Scientist: The target is SoxG, the bacterial sarcosine oxidase subunit, and the binder is a 68-residue minibinder.
Target sequence: MHDLIATTALGTSAPAVDHHGPVTLTEQPGIALASVAARRGGERTTTLAIRRMIGPTAPKAGHWAGARIIAFWTGPDQWMLEAPYDSEEFLFERAIQETKGKASVTEQTGAWCRFDLRGPNLAAIMERFCPINMAKFIAGNATRTSIDHLGCFVLCRAEDHISILGPRSSAASLHHSLLTAIRAAF
Starting binder: MSEALRERIAELLREAGIEPAEEYGAQNLFVLAWPDGDNLIIDITVRGRRSPETGLPLILRAVRPLAR

A model of the two together, with the target as the first chain:
């Protein structure tokens, strides 16, 4: 019988950190995630609720927006909310309250893993494994993509900072693919 | 989540030495399971809770052998 233990997506007690030349790849398990999809007729209420949570207007296709709480566009009338877990551990409940039953809100914290790439020339890394046009992918952009057949979201936080969210069940495969691309680029 | 599934998850938590509370109802749990080699990996997320060891989101992993 195996014990039930608290763990990261990679199955460890601490986030993975990998250094390769000027680039760092960091597992980021300390986030809260919630999906918000407007119900028919609830579109305005939902975008206003997102604005109240993130500060700026709900982002359009290809974008993320916010500060401590951010949203990224995941489809028509649909966003993913993301925030630091240590300040928004009840992000799901807050999204439920703010949308007033006009949106379908789904807990996502346990469905995803996140890895952050930091360093120079991240385009060289990203181009090895996904079809994103990196010349047009700047701070504030967010897009759905495929990485080794895994459905992922990629967010450009800054020129030297990209976040990749993939299925939690595929964290080991995604981590390996990212390390392979880093090593090949540097 | 059904009442039967909620009770099964509560039993798993108790087996691991984690006392289930009334607030650990089905609406507060998210379960993800997948095969990995010869094992089944089961992740149970307890909404709004932190791992006491790490302070990270409380996501508990059980590993079970797959049937032969």

Colleague: The structures are computed, and so is every verdict of better or worse: these are judgments of modelled interface quality, with no experiment behind them.

Scientist: Take the starting design as the running best. The first variant combines L56→D in a loop with R61→Y and V63→Q on the third strand. What do the old residues do?

Colleague: L56 packs against the target's P29. R61 pairs backbone to backbone with target I5, lies against T7, and its side chain hydrogen-bonds to the backbone of A9. V63 only grazes H2. Predicted affinity is far lower for the variant, so the starting design stays. The model finds no reliable placement, so there are no new contacts to read. One plausible factor is the acid at 56, which trades a greasy contact with a proline for a charge, but the three swaps can't be separated.

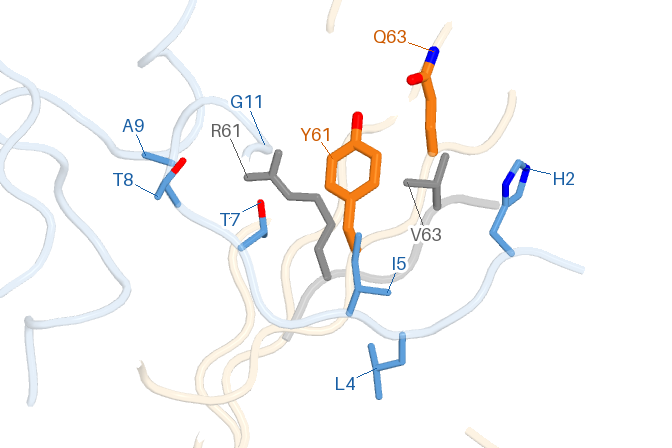
Close-up of R61→Y and V63→Q laid onto the earlier design's pose, with the old side chains gray, the new ones orange and target residues H2, L4, I5, T7, T8, A9 and G11 blue. Dashes in these pictures mark polar contacts in a single prediction; a bond that most other predictions lack is treated as absent in the text.

Scientist: Next, P57→F in the loop, with I59→D and V63→L on strand 3?

Colleague: P57 touches target P29, G30, Y85 and T109. I59 pairs through its backbone with T7 and packs on R168, while V63 has only its light touch on H2. The trio is computed to be strongly unfavorable, and the running best is unchanged. Again the modelled complex is too uncertain to show what the new residues do. An acid at 59 might have been expected to suit the target's R168, so charge matching alone evidently doesn't rescue this combination.

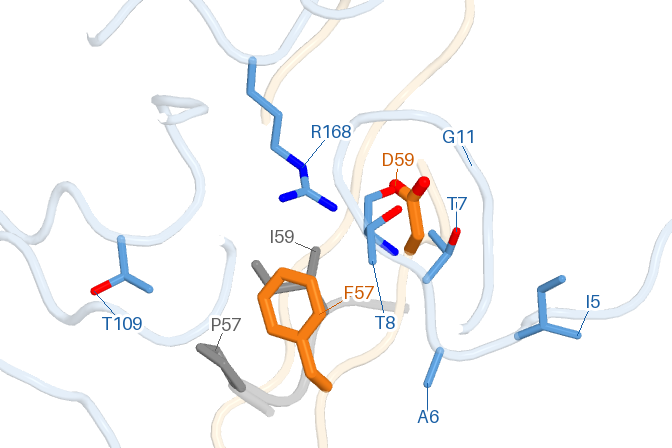
Close-up of P57→F and I59→D laid onto the earlier design's pose, with target residues I5, A6, T7, T8, G11, T109 and R168.

Scientist: What about R50→N in the loop, plus R64→V and P65→I at the end of strand 3?

Colleague: R50 is busy: it packs on the target's Y85 and D86, hydrogen-bonds through its side chain to the backbone of D86, and forms a salt bridge with E89. R64 and P65 merely brush H2. This variant is expected to reduce affinity by a large margin, and it is dropped. No dependable pose emerges. Asparagine is shorter and uncharged, so it can't replace the salt bridge, which probably contributes, though the other two swaps are in play as well.

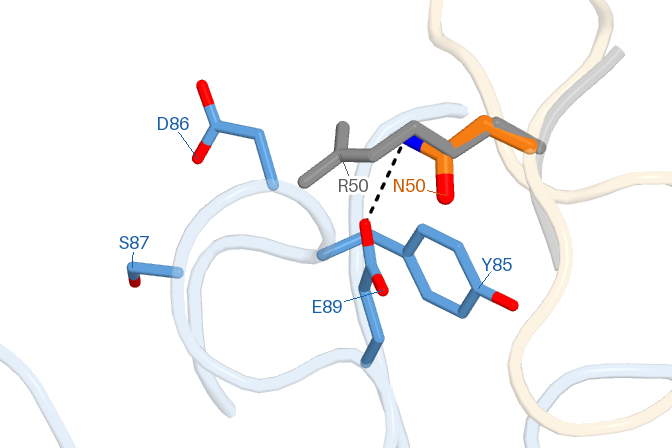
Close-up of R50→N, with target residues Y85, D86, S87 and E89.

Scientist: Now two first-strand aromatics: F30→R and W34→Y, together with V63→T.

Colleague: F30 lies on target G110 and A111. W34 packs on S169 and hydrogen-bonds through its side chain to that residue's backbone. V63 is still peripheral. Predicted affinity is lower, though the pose holds, and the running best stands. R30 gains a salt bridge and a backbone hydrogen bond with target E107 but gives up the contact with G110 and A111. Y34 keeps its packing on S169 and loses the hydrogen bond; T63 changes little. The likely reading is that the new charge pair doesn't repay what the two aromatics lose.

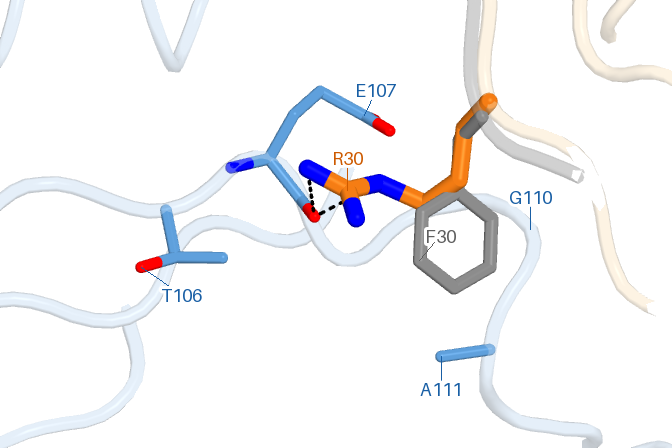
Close-up of F30→R, with target residues T106, E107, G110 and A111.

Scientist: Then D43→E on strand 2, with R50→Q and L56→K in the loop?

Colleague: D43 forms a salt bridge with the target's R168, R50 holds D86 and E89 as before, and L56 sits on P29. The variant is computed to be highly unfavorable, so nothing carries forward. The model commits to no arrangement. Q50 is polar but uncharged, so it too would forfeit the ionic partner for E89. That may matter, but E43 and K56 could share the blame.

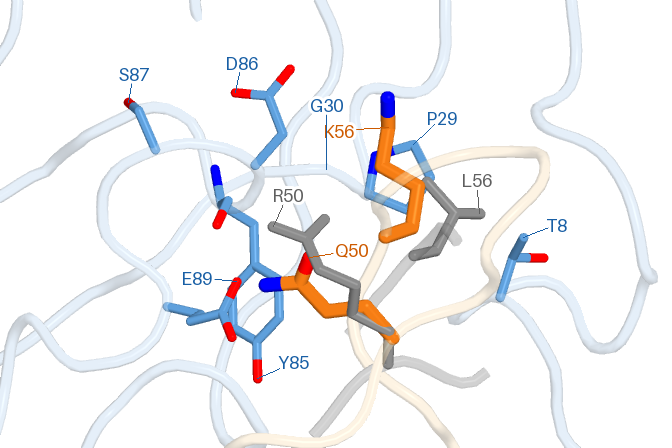
Close-up of R50→Q and L56→K laid onto the earlier design's pose, with target residues T8, P29, G30, Y85, D86, S87 and E89.

Scientist: If charge is what counts at 50, lysine should be gentler. How does R50→K do alongside F30→W and W34→S?

Colleague: The old residues are the familiar ones: R50 on Y85, D86 and E89, F30 on G110 and A111, W34 on S169. Predicted affinity is much lower, and the running best stays put. There is no trustworthy pose. Lysine keeps the positive charge, so charge at 50 is not enough to save this set. Serine at 34 removes a large aromatic surface, a likely contributor, but no single swap is isolated.

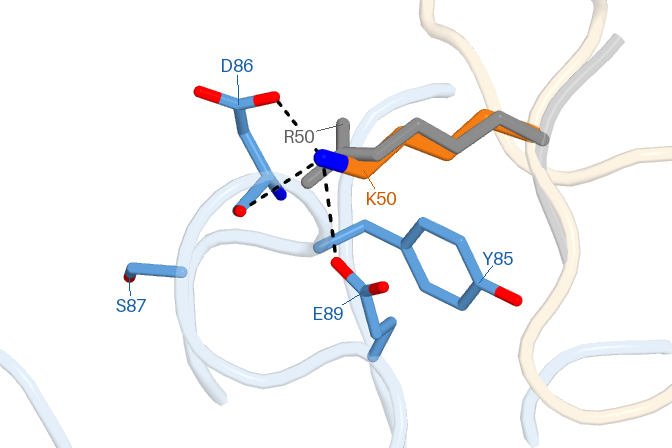
Close-up of R50→K, with target residues Y85, D86, S87 and E89.

Scientist: And a strand-centred variant: L32→I, I59→Y and L60→Y?

Colleague: L32 and I59 both pack on the target's R168, I59 also pairs with T7, and L60 rests on L4 and A6. The variant is expected to reduce affinity severely, so it is set aside. The placement is left unresolved. Two bulky tyrosines side by side may not fit where medium-sized aliphatics sat, though that is only an inference.

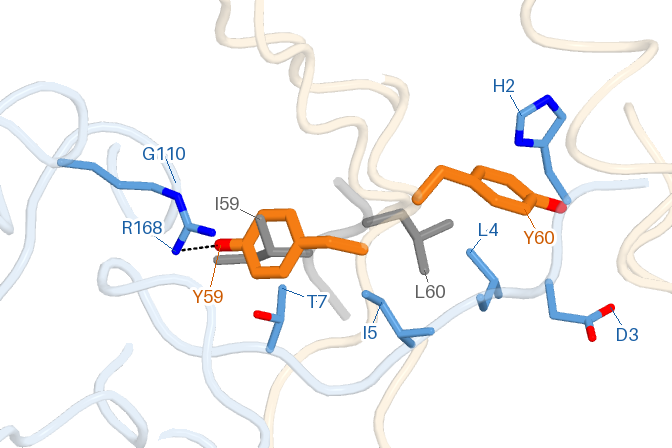
Close-up of I59→Y and L60→Y, with target residues H2, D3, L4, I5, T7, G110 and R168.

Scientist: Here is one that adds bulk at the rim: L56→F and V63→W.

Colleague: L56 touches only P29, and V63 barely meets H2. This pair is computed to be favorable, and it becomes the new running best. F56 now covers target P15, P29 and G30. W63 reaches M1, H2, D3 and I5, with a backbone hydrogen bond to D3, and R64 gains a salt bridge with D3. P57 lets go of P29. Large aromatics probably cover more of the nonpolar surface, but the two swaps share the credit.

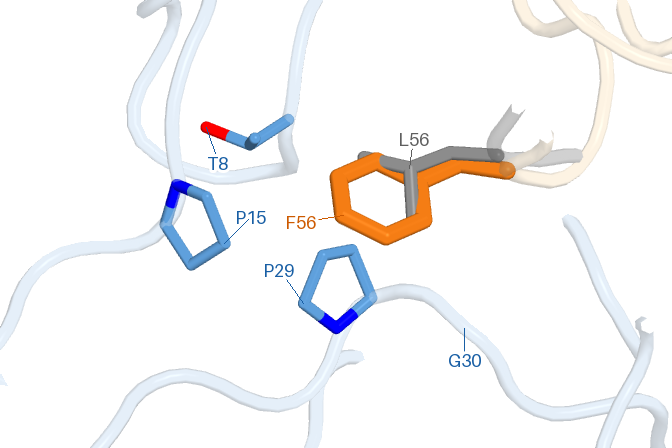
Close-up of L56→F, with target residues T8, P15, P29 and G30.

Scientist: So F56 and W63 are now in place. What if the loop is trimmed back with F56→V, alongside L32→I and A62→V?

Colleague: F56 has its three contacts at P15, P29 and G30, L32 packs on R168, and A62 lightly meets D3 and L4. Predicted affinity falls a long way, and the running best keeps its phenylalanine. No pose can be relied on. Valine is much smaller than phenylalanine and would cover less of the prolines, which may be part of it; L32→I and A62→V are confounders.

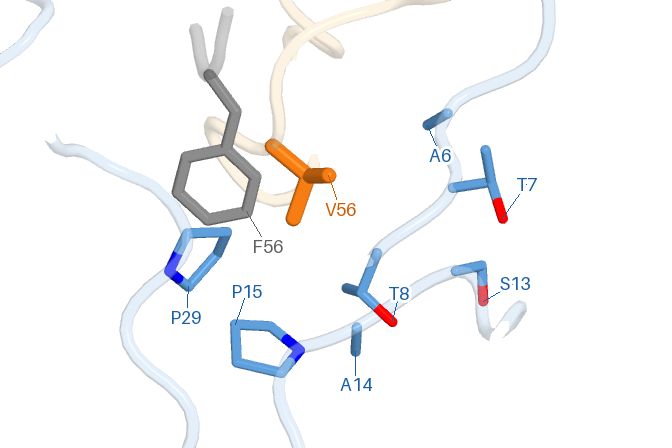
Close-up of F56→V, with target residues A6, T7, T8, S13, A14, P15 and P29.

Scientist: Next come L13→V and A21→V on the helix, with I59→T on strand 3.

Colleague: L13 just reaches target L4, A21 has no steady contact, and I59 pairs with T7 and packs on R168. The variant is expected to enhance affinity, and all three swaps carry forward. T59 keeps both of the old contacts. Elsewhere Y24 now packs on E93 and A26 on F92, while W63 lets go of M1 and H2. Threonine is small and branched like isoleucine but more polar, which seems tolerable beside an arginine. The contacts don't reveal which swap helps.

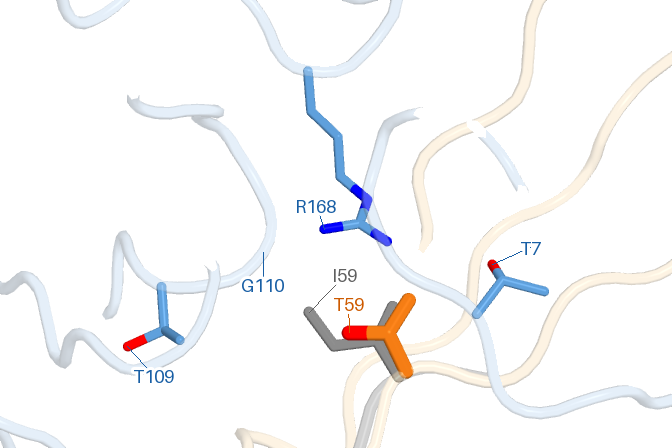
Close-up of I59→T, with target residues T7, T109, G110 and R168.

Scientist: Now a set of mild changes: A16→G on the helix, F30→Y on strand 1 and D43→N on strand 2.

Colleague: A16 is just within reach of L4, F30 covers G110 and A111, and D43 has its salt bridge to R168. Predicted affinity is lower than the running best's, which stays. Y30 holds the same two contacts. N43 still hydrogen-bonds to R168 but has no charge to offer it. R47 also loses a salt bridge with target E93. Weaker charge pairing is the likeliest reason, without being proven.

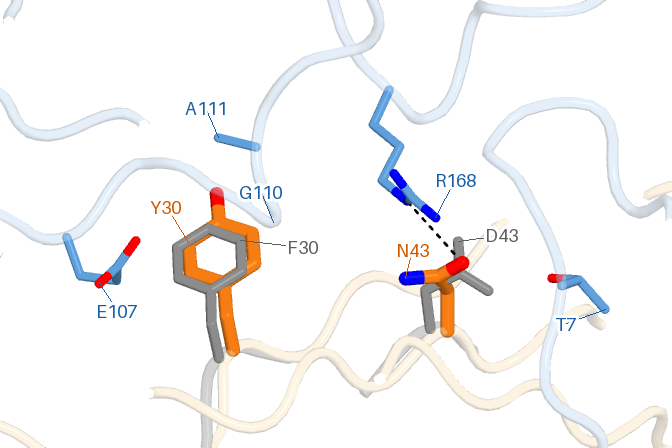
Close-up of F30→Y and D43→N, with target residues T7, E107, G110, A111 and R168.

Scientist: What about swaps away from the interface: Q27→E in a loop, D36→K on strand 1 and L40→A on strand 2?

Colleague: None of the three old residues has a steady target contact. Even so, the variant is computed to be unfavorable, and it is not kept. The new residues touch nothing either, yet Y24 loses E93, A26 loses F92 and W63 loses I5. The effect must be indirect, and the contacts don't say how it arises or which swap causes it.

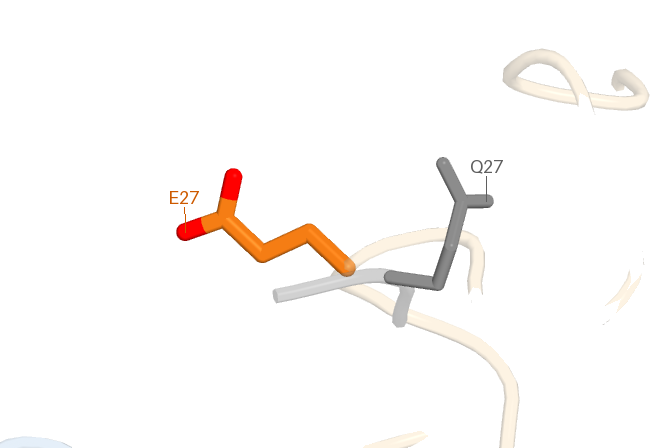
Close-up of Q27→E, with no target residue near enough to be drawn.

Scientist: Back to the contact face, then: W34→R, R49→V and L60→M.

Colleague: W34 packs on S169 and hydrogen-bonds to its backbone, R49 makes a backbone hydrogen bond to Y85, and L60 sits on L4 and A6. The prediction is a steep loss of affinity, leaving the running best as it was. The complex can't be modelled with confidence. Arginine at 34 replaces a flat aromatic with a charge, a plausible cost given that the target's own R168 is next to S169.

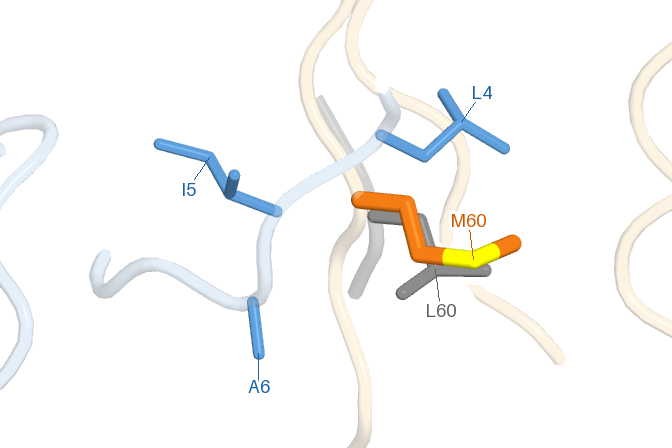
Close-up of L60→M, with target residues L4, I5 and A6.

Scientist: Q27→E returns in new company, with G17→T on the helix and S51→D in the loop. Does the company matter?

Colleague: None of the three old residues has a steady contact with the target. Predicted affinity is higher, so this becomes the running best, with T17, E27 and D51 on board. D51 only skims A6, and the other two still touch nothing. The helix shifts its contacts: E19 and P20 now pack on M1, and E19 hydrogen-bonds to its backbone, while Y24 and A26 leave E93 and F92. Why that should be an improvement isn't clear from the contacts, but Q27→E is evidently acceptable in this setting.

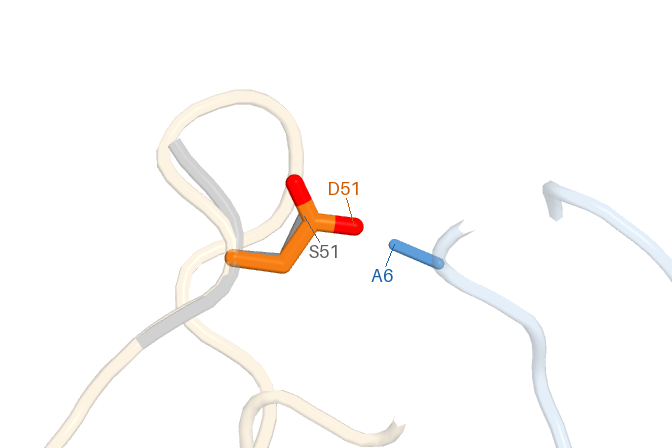
Close-up of S51→D, with target residue A6.

Scientist: Next, D43→G on strand 2, L58→Q in the loop and L60→A on strand 3.

Colleague: D43 pairs with the target's R168, L58 just touches A6, and L60 packs on L4 and A6. The variant is expected to reduce affinity drastically, and the running best is retained. No credible pose comes out. Glycine removes the acid, and alanine removes most of the greasy side chain at 60; either loss could hurt, and they can't be told apart here.

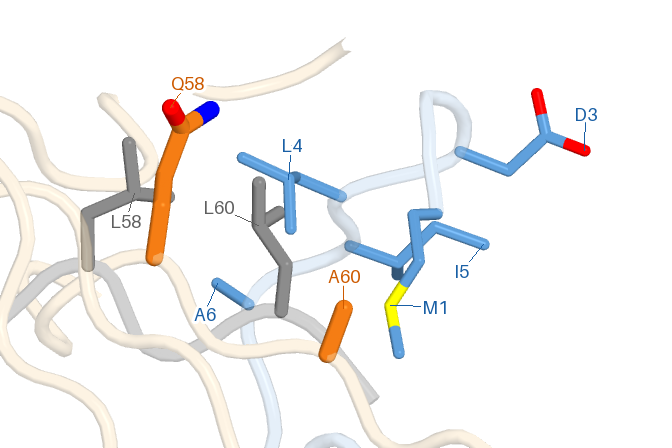
Close-up of L60→A and L58→Q, with target residues M1, D3, L4, I5 and A6.

Scientist: A subtler change at 60, then: L60→I, with G48→N in the loop and R64→V on strand 3.

Colleague: L60 has L4 and A6, G48 makes a backbone hydrogen bond to Y85, and R64 has its salt bridge with D3. The set is computed to be unfavorable, though not drastically, and it goes no further. I60 keeps L4 and A6 and adds I5, so position 60 looks intact. N48 swaps the Y85 hydrogen bond for contacts with F90 and E93, and V64 packs on H2 but can't pair with D3. The lost charge pair is a reasonable suspect, along with the lost helix contacts at M1.

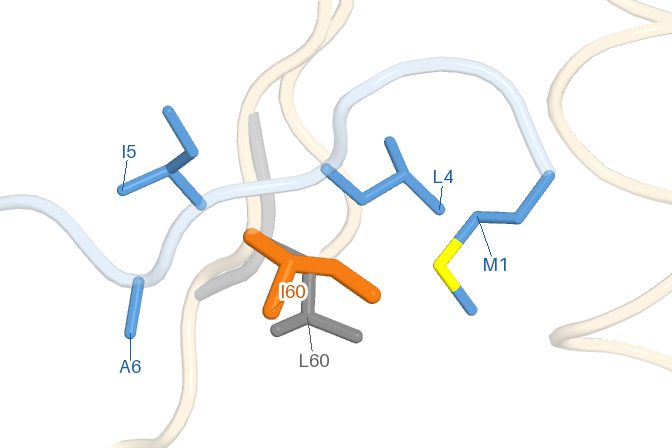
Close-up of L60→I, with target residues M1, L4, I5 and A6.

Scientist: What if the loop goes back to leucine, F56→L, while T59→E puts an acid near R168?

Colleague: F56 covers P15, P29 and G30; T59 pairs with T7 and packs on R168. Predicted affinity is far lower, and the running best holds. Strikingly, E59 keeps the old contacts and does form a salt bridge with R168. L56 keeps both prolines but loses G30, and W34 drops its hydrogen bond to S169. The smaller side chain at 56 may cost something, but these contacts don't account for so large a drop.

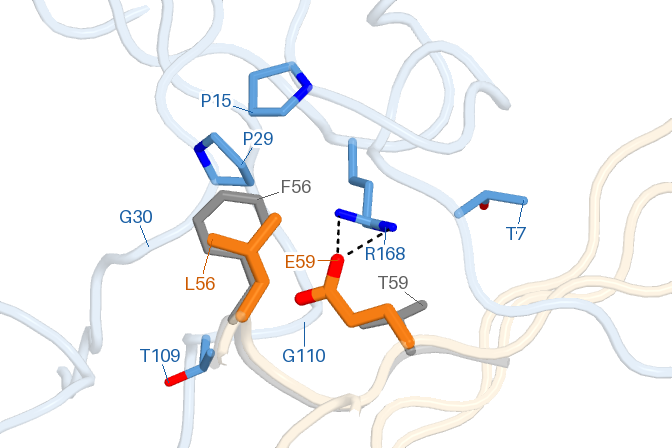
Close-up of T59→E and F56→L, with target residues T7, P15, P29, G30, T109, G110 and R168.

Scientist: And V46→I on strand 2, with L60→Y and R61→M on strand 3?

Colleague: V46 grazes Y85, L60 packs on L4 and A6, and R61 pairs with I5, packs on T7 and hydrogen-bonds to the backbone of A9. The outlook is a large loss in predicted affinity, so the running best remains. The model offers no firm pose. Methionine can't supply the polar contact R61 makes with A9, a likely contributor, with tyrosine at 60 an equally open suspect.

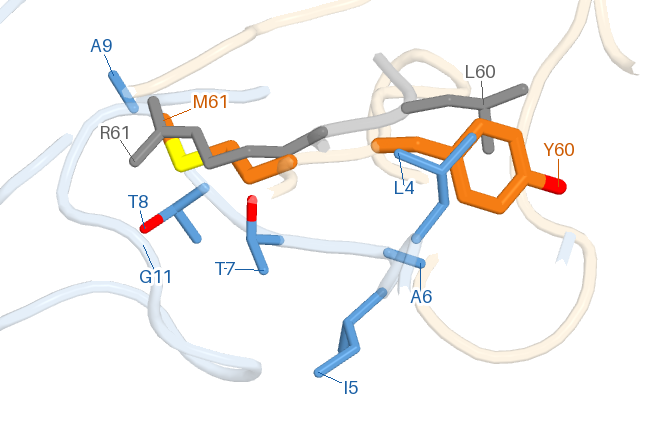
Close-up of R61→M and L60→Y, with target residues L4, I5, A6, T7, T8, A9 and G11.

Scientist: Which design stands at the end?

Colleague: The one carrying L13→V, G17→T, A21→V, Q27→E, S51→D, L56→F, I59→T and V63→W. Its predicted affinity is far higher than the starting design's.
Final binder: MSEALRERIAELVREATIEPVEEYGAENLFVLAWPDGDNLIIDITVRGRRDPETGFPLTLRAWRPLAR

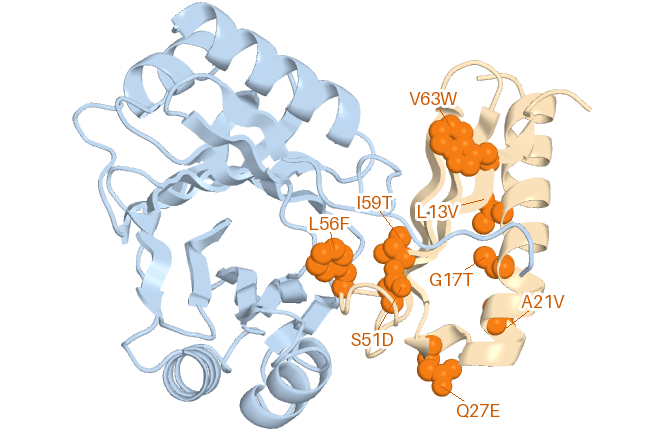
The whole final complex, with the target pale blue, the binder pale orange and the side chains that differ from the start shown as orange spheres.

Scientist: So what does this target want from a binder?

Colleague: The predictions favor a strand and loop face with a specific chemistry at each spot. At 56, a large aromatic suits the target's P15, P29 and G30; every variant with an acid, lysine, valine or leucine there fares far worse, always with other swaps present. At 30 and 34, keep the aromatics: phenylalanine over G110 and A111, tryptophan on S169.

Scientist: And the charges?

Colleague: Arginine at 50 faces D86 and E89, and asparagine, glutamine and lysine all appear in failing sets. An acid at 43 answers the target's R168; aspartate is the safe choice, since glutamate, asparagine and glycine all come in losing combinations. R61 is best left alone, and R64 is worth keeping for D3.

Scheme and size matter at 59 and 60 too. Threonine works at 59, whereas tyrosine and both acids sit in poor variants, even when a salt bridge forms. At 60, leucine is the safest: isoleucine keeps the contacts, while tyrosine, methionine and alanine all come in sets that collapse.

Scientist: What should be avoided?

Colleague: Trading packing for a new charge, shrinking the aromatics, and assuming that positions off the interface are free. Tryptophan at 63 looks helpful but was never tested apart from F56. Since nearly every swap came in company, these are leanings to test one at a time.